The target is a solute-binding protein family 3/N-terminal domain-containing protein from Microvirga.

Target sequence: MAIAAGLLLGLGAGPCLSQAQAPAPQPVIRVAVEGAYPPFNFIEANDELQGFEVDLLKSLCEVMGVRCELVQQEWDGLVRGLLDREYDAIMSSVEITERRRKRIAFSDPYYRIPAIFIGSKETAPGEVSPAALAGKTIGTTDRSDHETYLREFYRDSQIEVYAKADEANLDLLVGRLDAVFGDKRLLSRFLESREGNCCHVLGDTPKDPAYRHQSYGVGLRKEDEALREQFNRAIAAVQANGTYDRIRAKYFSFDIK

Starting minibinder sequence: MLVYFRYRDDSGQTVWDPHEVDSEAEARRRLRSFRREYGDDVVAFPASNRDGDDLLDSDLDDF

Co-folded model of the target and the binder:
Amino acid sequence: MAIAAGLLLGLGAGPCLSQAQAPAPQPVIRVAVEGAYPPFNFIEANDELQGFEVDLLKSLCEVMGVRCELVQQEWDGLVRGLLDREYDAIMSSVEITERRRKRIAFSDPYYRIPAIFIGSKETAPGEVSPAALAGKTIGTTDRSDHETYLREFYRDSQIEVYAKADEANLDLLVGRLDAVFGDKRLLSRFLESREGNCCHVLGDTPKDPAYRHQSYGVGLRKEDEALREQFNRAIAAVQANGTYDRIRAKYFSFDIK
Amino acid sequence: MLVYFRYRDDSGQTVWDPHEVDSEAEARRRLRSFRREYGDDVVAFPASNRDGDDLLDSDLDDF
């Protein structure tokens, strides 16, 4: 009787070679940009694509956790290149329209073109409704979305049309118009000029739901719904965290969200 | 045509100044004027024309 219990519990964990997974490839998103629509996208003298859309895209790609590569593409080839899979997205000031939605999908808008009413400093701001401007003379550019809007909703106003915004602004300056309605980019520069000292904003972008904003989104293939949702989340994030406003301030003194 | 002049104002801020011009010759004349005022670093950027001649595929009525 000799009990030497050497209990060898051979719990041999065999070598568990955790196969080290190869690092997941960083997703690469190729994004087309024209480079000929300042200050949204343009080519600097060093051949580098720059502008508001390029700066914003960099921030979107950081939020999305992807590497983005810019592809320069001429305007008339943007949709064809997307559908041919030469790139994955278009971020080149492509207006969201129902005609374009027949061919491609869009992200949520990342900018809009605001419109404003301007007029004499003798006119109090805030009175730009169709009723308030009844019997008044409003200047705008011909064959524009602004003209279309005014003719539809300001039916009791006289609508004067001009080939250029600065022609309308000169008639405002000399008292031939009661107001000018148009593109905030051009009208804000007029108001900041010596000639524009006469005048101020009467009303910002119309709040009327019938006013069609010129809205701009990331162009995507219709089947790429997951990528569209990634862009939408990134757009919302950069708008909420102050990144958007910091980038916008480099190019515009006013909100374009 | 729309042309942006990029320059620094008196406060050192970069300004993107849009102008409607009738020709390349007028754009060059205005560029010289801006350079006299703001210095030789002023650059003119013509914007591409998208009115009427914009043939982006979404403007085709074909499907």

All structures and binding outcomes described here are computed predictions, not measurements.

The first candidate pairs D22L with R50A, a change predicted to hurt binding badly. In the starting design, our initial parent, binder Asp22 forms a salt bridge with target Lys164. Binder Arg50 forms another with target Glu34, lies against Tyr37 and Trp75, and hydrogen-bonds to the backbone of Ser92 and Ser93. Leucine and alanine cannot supply these polar links, a likely reason for the loss, though the candidate has no reliable pose and neither swap is tested alone.

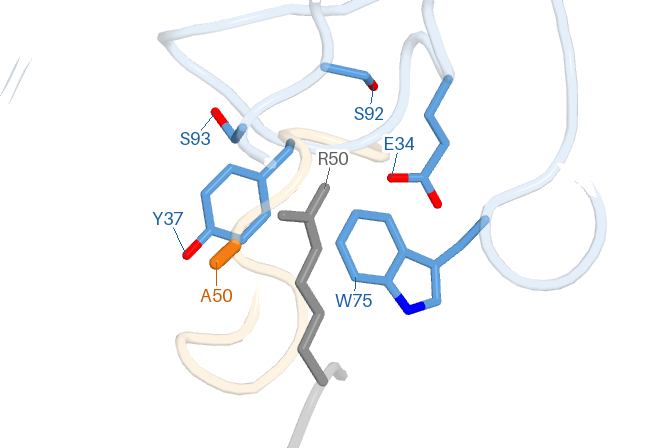
R50A, overlaid on the parent's pose, with the old side chain gray, the new one orange, and target Glu34, Tyr37, Trp75, Ser92 and Ser93 blue. The close-ups each come from a single predicted structure, whose polar contacts are dashed; the text goes by what most predictions agree on, which may be fewer bonds.

Were the binder to take on D61P, the expected result would be a large loss of binding. Asp61, in the binder's second helix, has no stable target contact, so lost contacts do not explain this. Proline lacks a backbone amide hydrogen and may disrupt the helix.

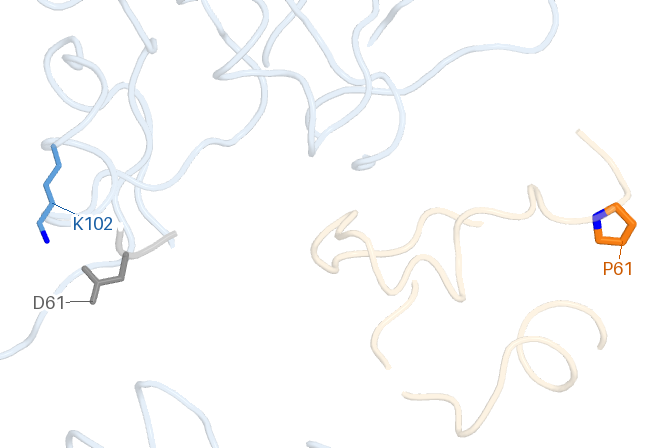
D61P, overlaid on the parent's pose, with target Lys102.

With P18A and D62N, predicted binding comes out far weaker than for the parent. Pro18, on the binder's second strand, rests against target Leu186 and Arg189, while binder Asp62 only grazes target Arg103. Removing the proline ring may cost useful packing, but the candidate's placement is uncertain and either swap could contribute.

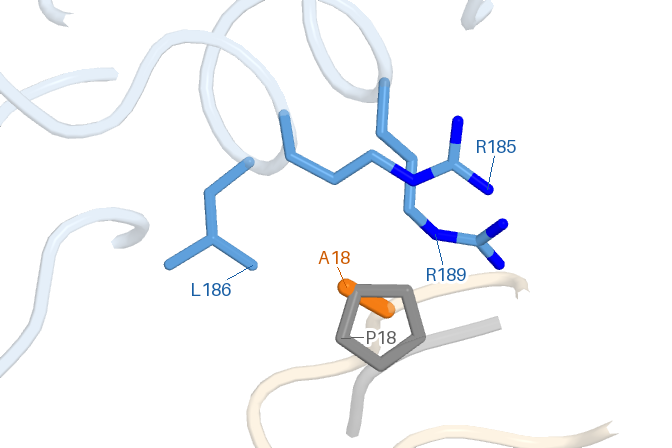
P18A with target Arg185, Leu186 and Arg189.

Two swaps are made to the binder: D17S and P46G. The computed outcome for binding is a steep decline. Binder Asp17 forms a salt bridge with target Arg189, which neutral serine cannot reproduce. Binder Pro46 only brushes target Ala36 and Pro38, but glycine could loosen the third strand, where it sits. Without a dependable pose, both explanations stay open.

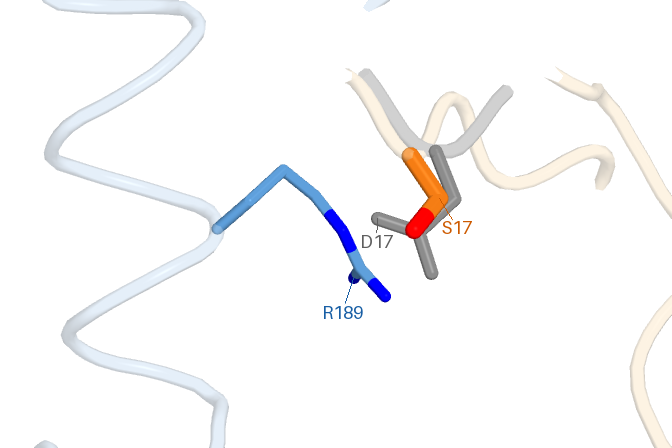
D17S, overlaid on the parent's pose, with target Arg189.

Benchmarked against the parent, the S48R candidate ranks far lower for predicted binding. Ser48, in a binder loop, hydrogen-bonds to target Glu34 and to the backbone of Ala36, where the two main chains also bond directly. Such a close approach probably leaves little room for arginine, despite the nearby negative charge, and no convincing bound arrangement emerges.

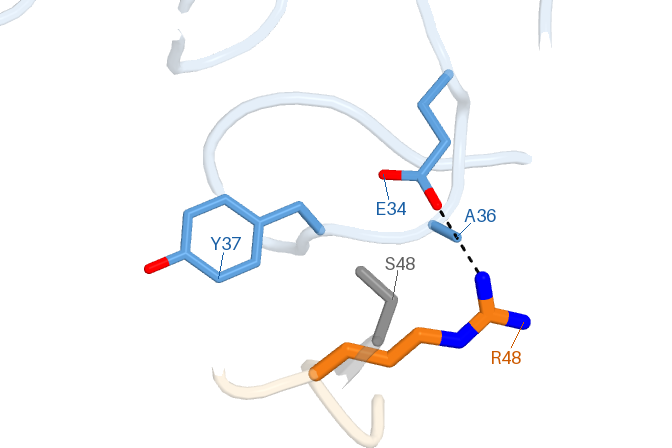
S48R with target Glu34, Ala36 and Tyr37.

Against the parent, E20Y with F45I is predicted to lose on binding. Binder Glu20 lies against target Lys164 and Ala165 and hydrogen-bonds to the backbone of Ala165 and Asp166. Binder Phe45 covers target Pro38 and Phe42. Bulky tyrosine may fit the backbone site poorly, or branched isoleucine may cover the nonpolar patch less well. The pose is too uncertain to tell.

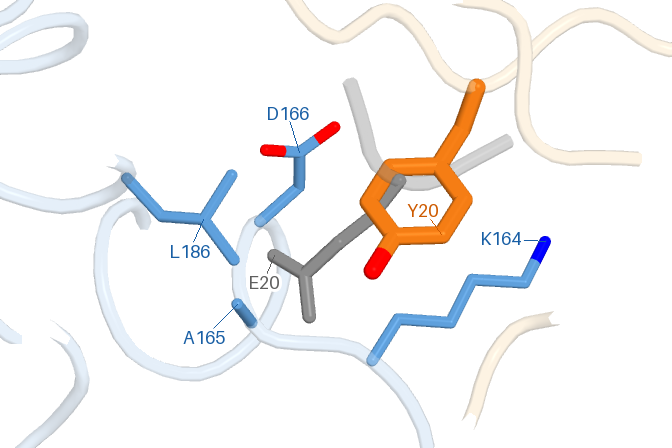
E20Y with target Lys164, Ala165, Asp166 and Leu186.

The combined A47Q and L56F change helps predicted binding greatly, and this candidate becomes the parent. Both positions lie in a binder loop. Where Ala47 touched only target Pro38, Gln47 also reaches Tyr37 and hydrogen-bonds to the Pro38 backbone. Binder Leu56 met target Trp75, Val79 and Arg100, whereas Phe56 holds steadily only to Val79 in this model.

Elsewhere, binder Pro18 gains contact with target Arg185, binder Phe45 reaches target Glu44, and binder Asp54 adds a salt bridge to target Arg99. Glutamine's length and amide group offer a plausible explanation, but neither swap can be credited alone.

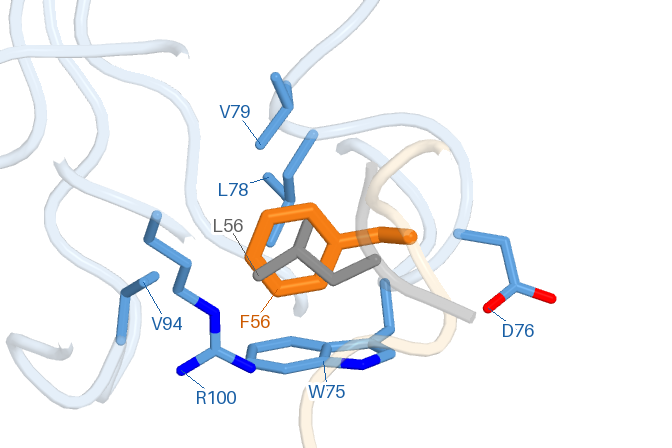
L56F with target Trp75, Leu78, Val79, Val94 and Arg100.

Were the binder to adopt F45N, the modelled result would be a severe loss of binding. Phe45, on the binder's third strand, lies across target Pro38, Phe42 and Glu44. With asparagine, the binder finds no well-defined position. Because this swap comes alone, it suggests that a small polar side chain is a poor match for this largely nonpolar patch.

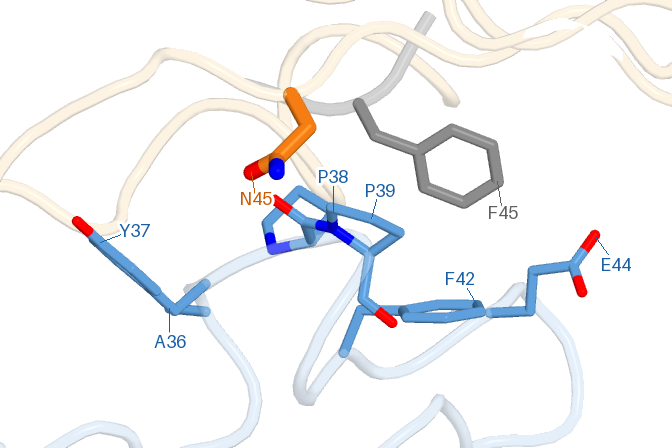
F45N, overlaid on the parent's pose, with target Pro38, Phe42, Glu44 and nearby residues.

With D53Y and D54P, computed binding comes out much weaker than for the parent. In this binder loop, Asp53 makes a backbone hydrogen bond to target Arg100, and Asp54 forms salt bridges with target Arg99 and Arg100. Replacing Asp53 could ease repulsion from target Glu95, but the pair strips negative charge from beside the arginines and may reshape the loop. No trustworthy pose is available to check this.

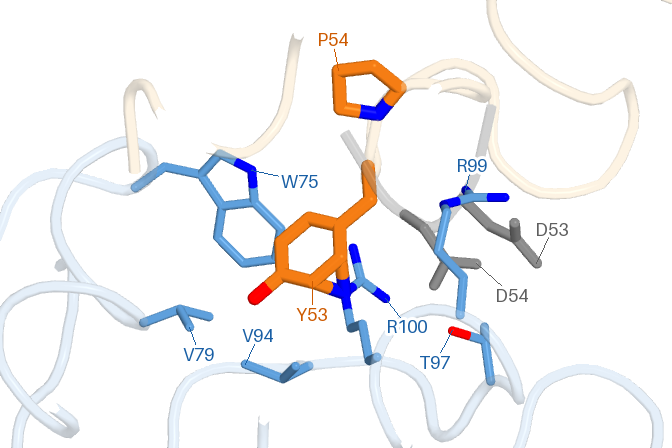
D53Y and D54P with target Trp75, Val79, Val94, Thr97, Arg99 and Arg100.

One swap is made to the binder: F45M. The predicted outcome for binding is an improvement, and the swap is carried forward. Met45 touches the same target residues as phenylalanine did, Pro38, Phe42 and Glu44, while binder Asp54 loses its salt bridge to target Arg99. The contacts alone therefore do not explain the gain. Flexible methionine may settle more closely onto the patch while keeping the hydrophobic character that asparagine lacks.

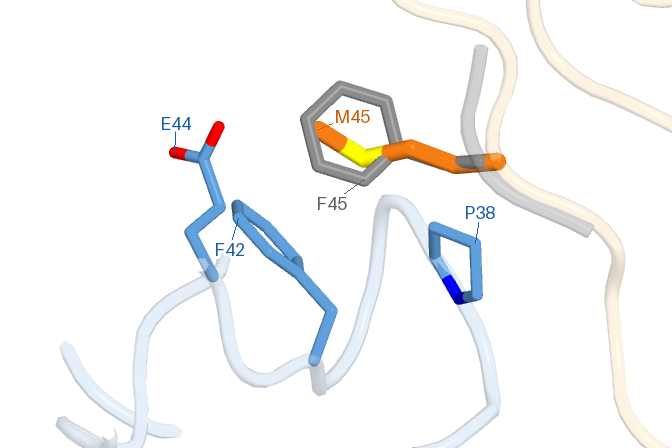
F45M with target Pro38, Phe42 and Glu44.

Benchmarked against this new parent, the candidate with L2V and D59A ranks about equally for predicted binding, and the parent stays. On the binder's first strand, Leu2 only skims target Arg185 and Leu186, and valine makes no lasting contact. In the second helix, Asp59 has no steady partner in this parent, whereas Ala59 meets target Val79 and neighbouring binder Leu60 reaches target Arg100. Extra contacts need not bring a net gain.

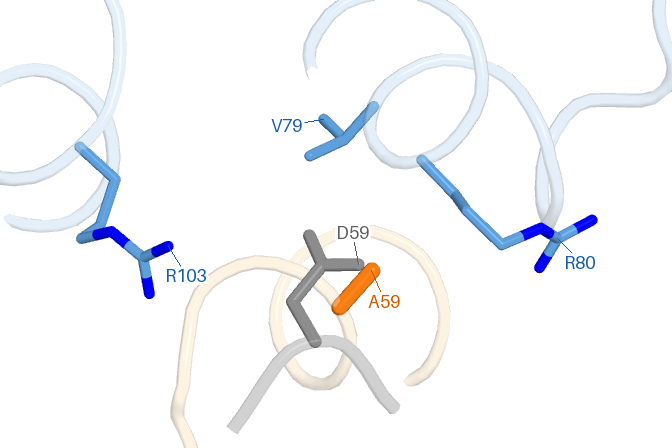
D59A with target Val79, Arg80 and Arg103.

Against the parent, R50Y with D62E is expected to lose on binding. Binder Tyr50 still lies against target Tyr37 and Trp75, but the salt bridge to Glu34 becomes a hydrogen bond, and the bonds to the Ser92 and Ser93 backbone disappear. Binder Ser48 also loses its bond to target Glu34. Binder position 62 has no stable contact before or after, so losing arginine is the likelier cause, though it is not isolated.

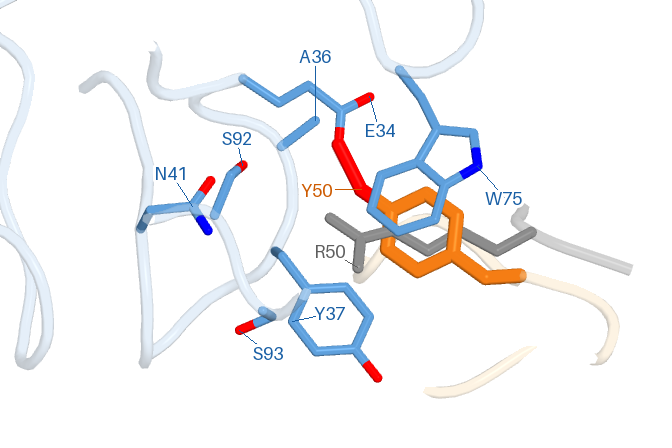
R50Y with target Glu34, Tyr37, Trp75, Ser92 and Ser93.

The combined D22Q and R50F change hurts modelled binding severely. Binder Phe50 keeps the packing against target Tyr37 and Trp75 but none of arginine's polar links. Binder Gln22 hardly reaches target Lys164, where aspartate made a salt bridge. The binder also loses the Ser48 bond to target Glu34 and the Glu20 contact with target Ala165, while its Leu2 gains packing against target Leu186. Aromatic contact apparently cannot make up for the missing charge pairs.

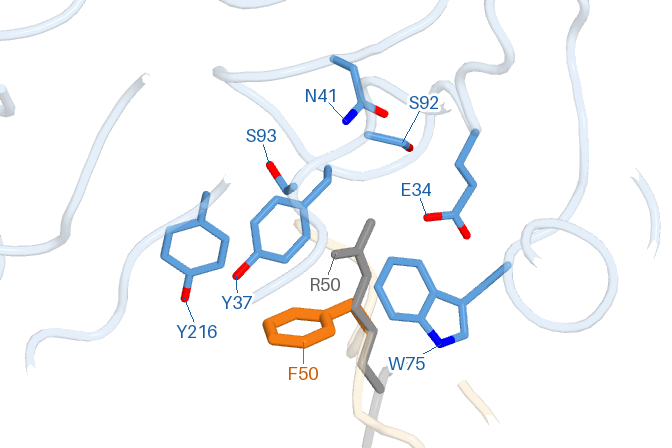
R50F with target Glu34, Tyr37, Trp75, Ser92, Ser93 and nearby residues.

Were the binder to take on V21I and L55P, the predicted result would be an improvement in binding, so this candidate becomes the parent. Position 21, on the binder's second strand, has no steady target contact with either side chain. In the loop, Leu55 touched only target Asp76, while Pro55 also meets Trp75 and makes a backbone hydrogen bond to Arg103.

Binder Phe56 now reaches target Ile90, binder Leu2 settles against target Leu186, and binder Asp54 recovers a salt bridge to target Arg100 seen in earlier models. Proline may hold the loop in a shape that fits this surface, though an indirect contribution from Ile21 remains possible.

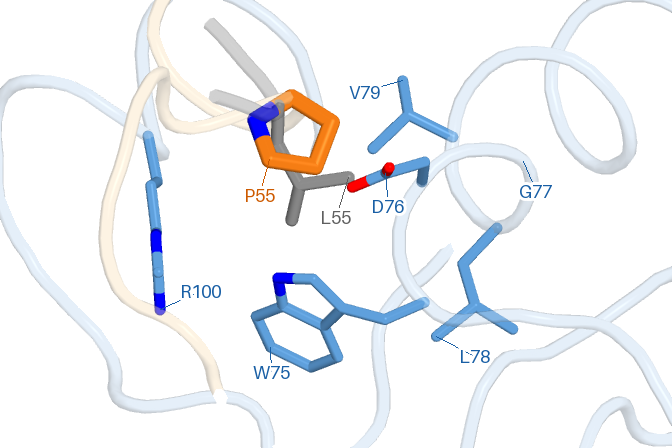
L55P with target Trp75, Asp76, Val79, Arg100 and nearby residues.

With W16M and D61S, predicted binding comes out weaker than for the parent. Trp16, on the binder's second strand, spans target Pro39, Phe42 and Tyr251, and methionine retains only Pro39. Binder Ser61 gives up a faint contact with target Arg103. Elsewhere, binder Glu26 gains a salt bridge to target Lys164, but binder Glu20 parts from target Ala165 and Asp166, and binder Met45 from target Glu44. Losing the broad indole ring is the more plausible cause, although the swaps come together.

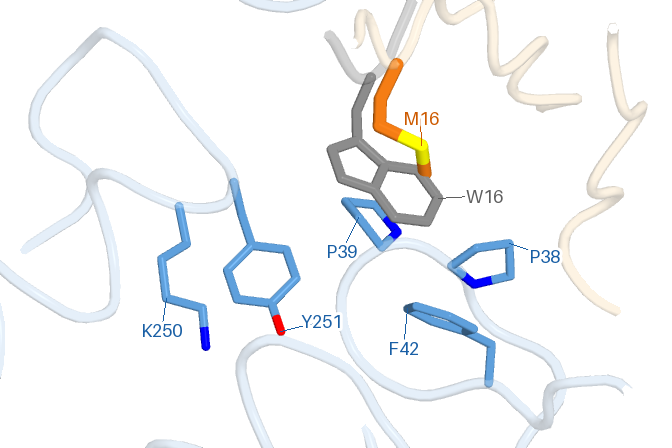
W16M with target Pro38, Pro39, Phe42, Lys250 and Tyr251.

The binder receives E20Q and R50P, and the computed outcome for binding is a decline. Binder Gln20 removes the like-charge pairing with target Asp166 and keeps the hydrogen bond to the Ala165 backbone, though it no longer packs against that residue. Binder Pro50 touches only target Trp75, giving up Glu34, Tyr37, Ser92 and Ser93. Any relief at position 20 seems to be outweighed by the loss of arginine's network.

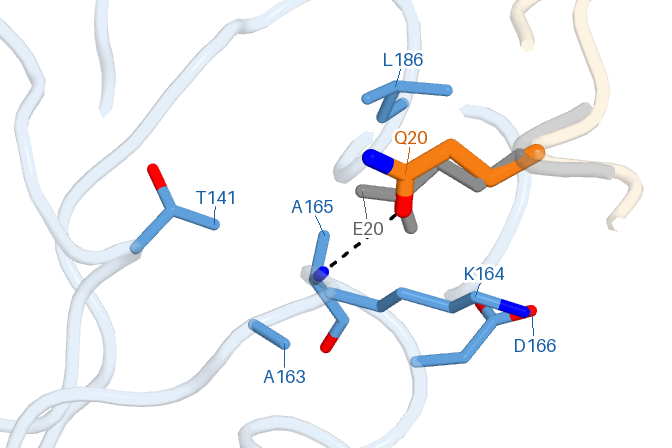
E20Q with target Lys164, Ala165, Asp166 and Leu186.

The best design overall carries V21I, F45M, A47Q, L55P and L56F, and its predicted binding is far better than that of the start.

Final sequence: MLVYFRYRDDSGQTVWDPHEIDSEAEARRRLRSFRREYGDDVVAMPQSNRDGDDPFDSDLDDF

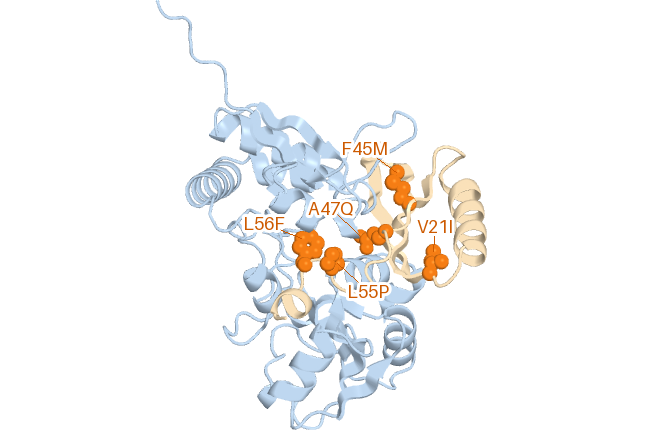
The final complex, with the target pale blue, the binder pale orange, and the side chains that differ from the start as orange spheres.

For this target, the predictions favor a polar anchor around its Glu34. Arginine at binder position 50 combines a salt bridge, packing against aromatic rings and hydrogen bonds to the target's backbone. Every candidate that replaces it fares worse, although each also carries a second swap. Beside it, the models favor a small hydrogen-bonding serine at 48, with glutamine at 47 bonding to target Tyr37 and the Pro38 backbone.

They also favor hydrophobic cover on two surfaces. Binder Tyr4, Trp16 and Met45 cover the patch formed by target Pro38, Pro39, Phe42 and Tyr251, with a broad ring preferred at 16 and a flexible nonpolar chain at 45. On the other surface, binder Pro55 rests on target Trp75 and Asp76, and in the final model binder Phe56 nestles among target Trp75, Leu78, Val79, Ile90, Val94, Arg100 and Ile104.

Around these sites, the predictions favor acidic binder residues facing the target's basic ones: Asp17 with Arg189, Asp22 with Lys164, Asp54 with Arg100, and Asp57 and Asp59 with Arg99. Binder Pro18 adds packing on the target helix bearing Leu186, and binder Glu20 bonds to the backbone of target Ala165. The clearest things to avoid, each predicted from a single swap, are bulky arginine at 48, polar asparagine at 45 and proline in the helix at 61. The paired swaps argue more tentatively against removing the charges at 17, 22, 50 and 54 or shrinking the side chains at 16 and 18.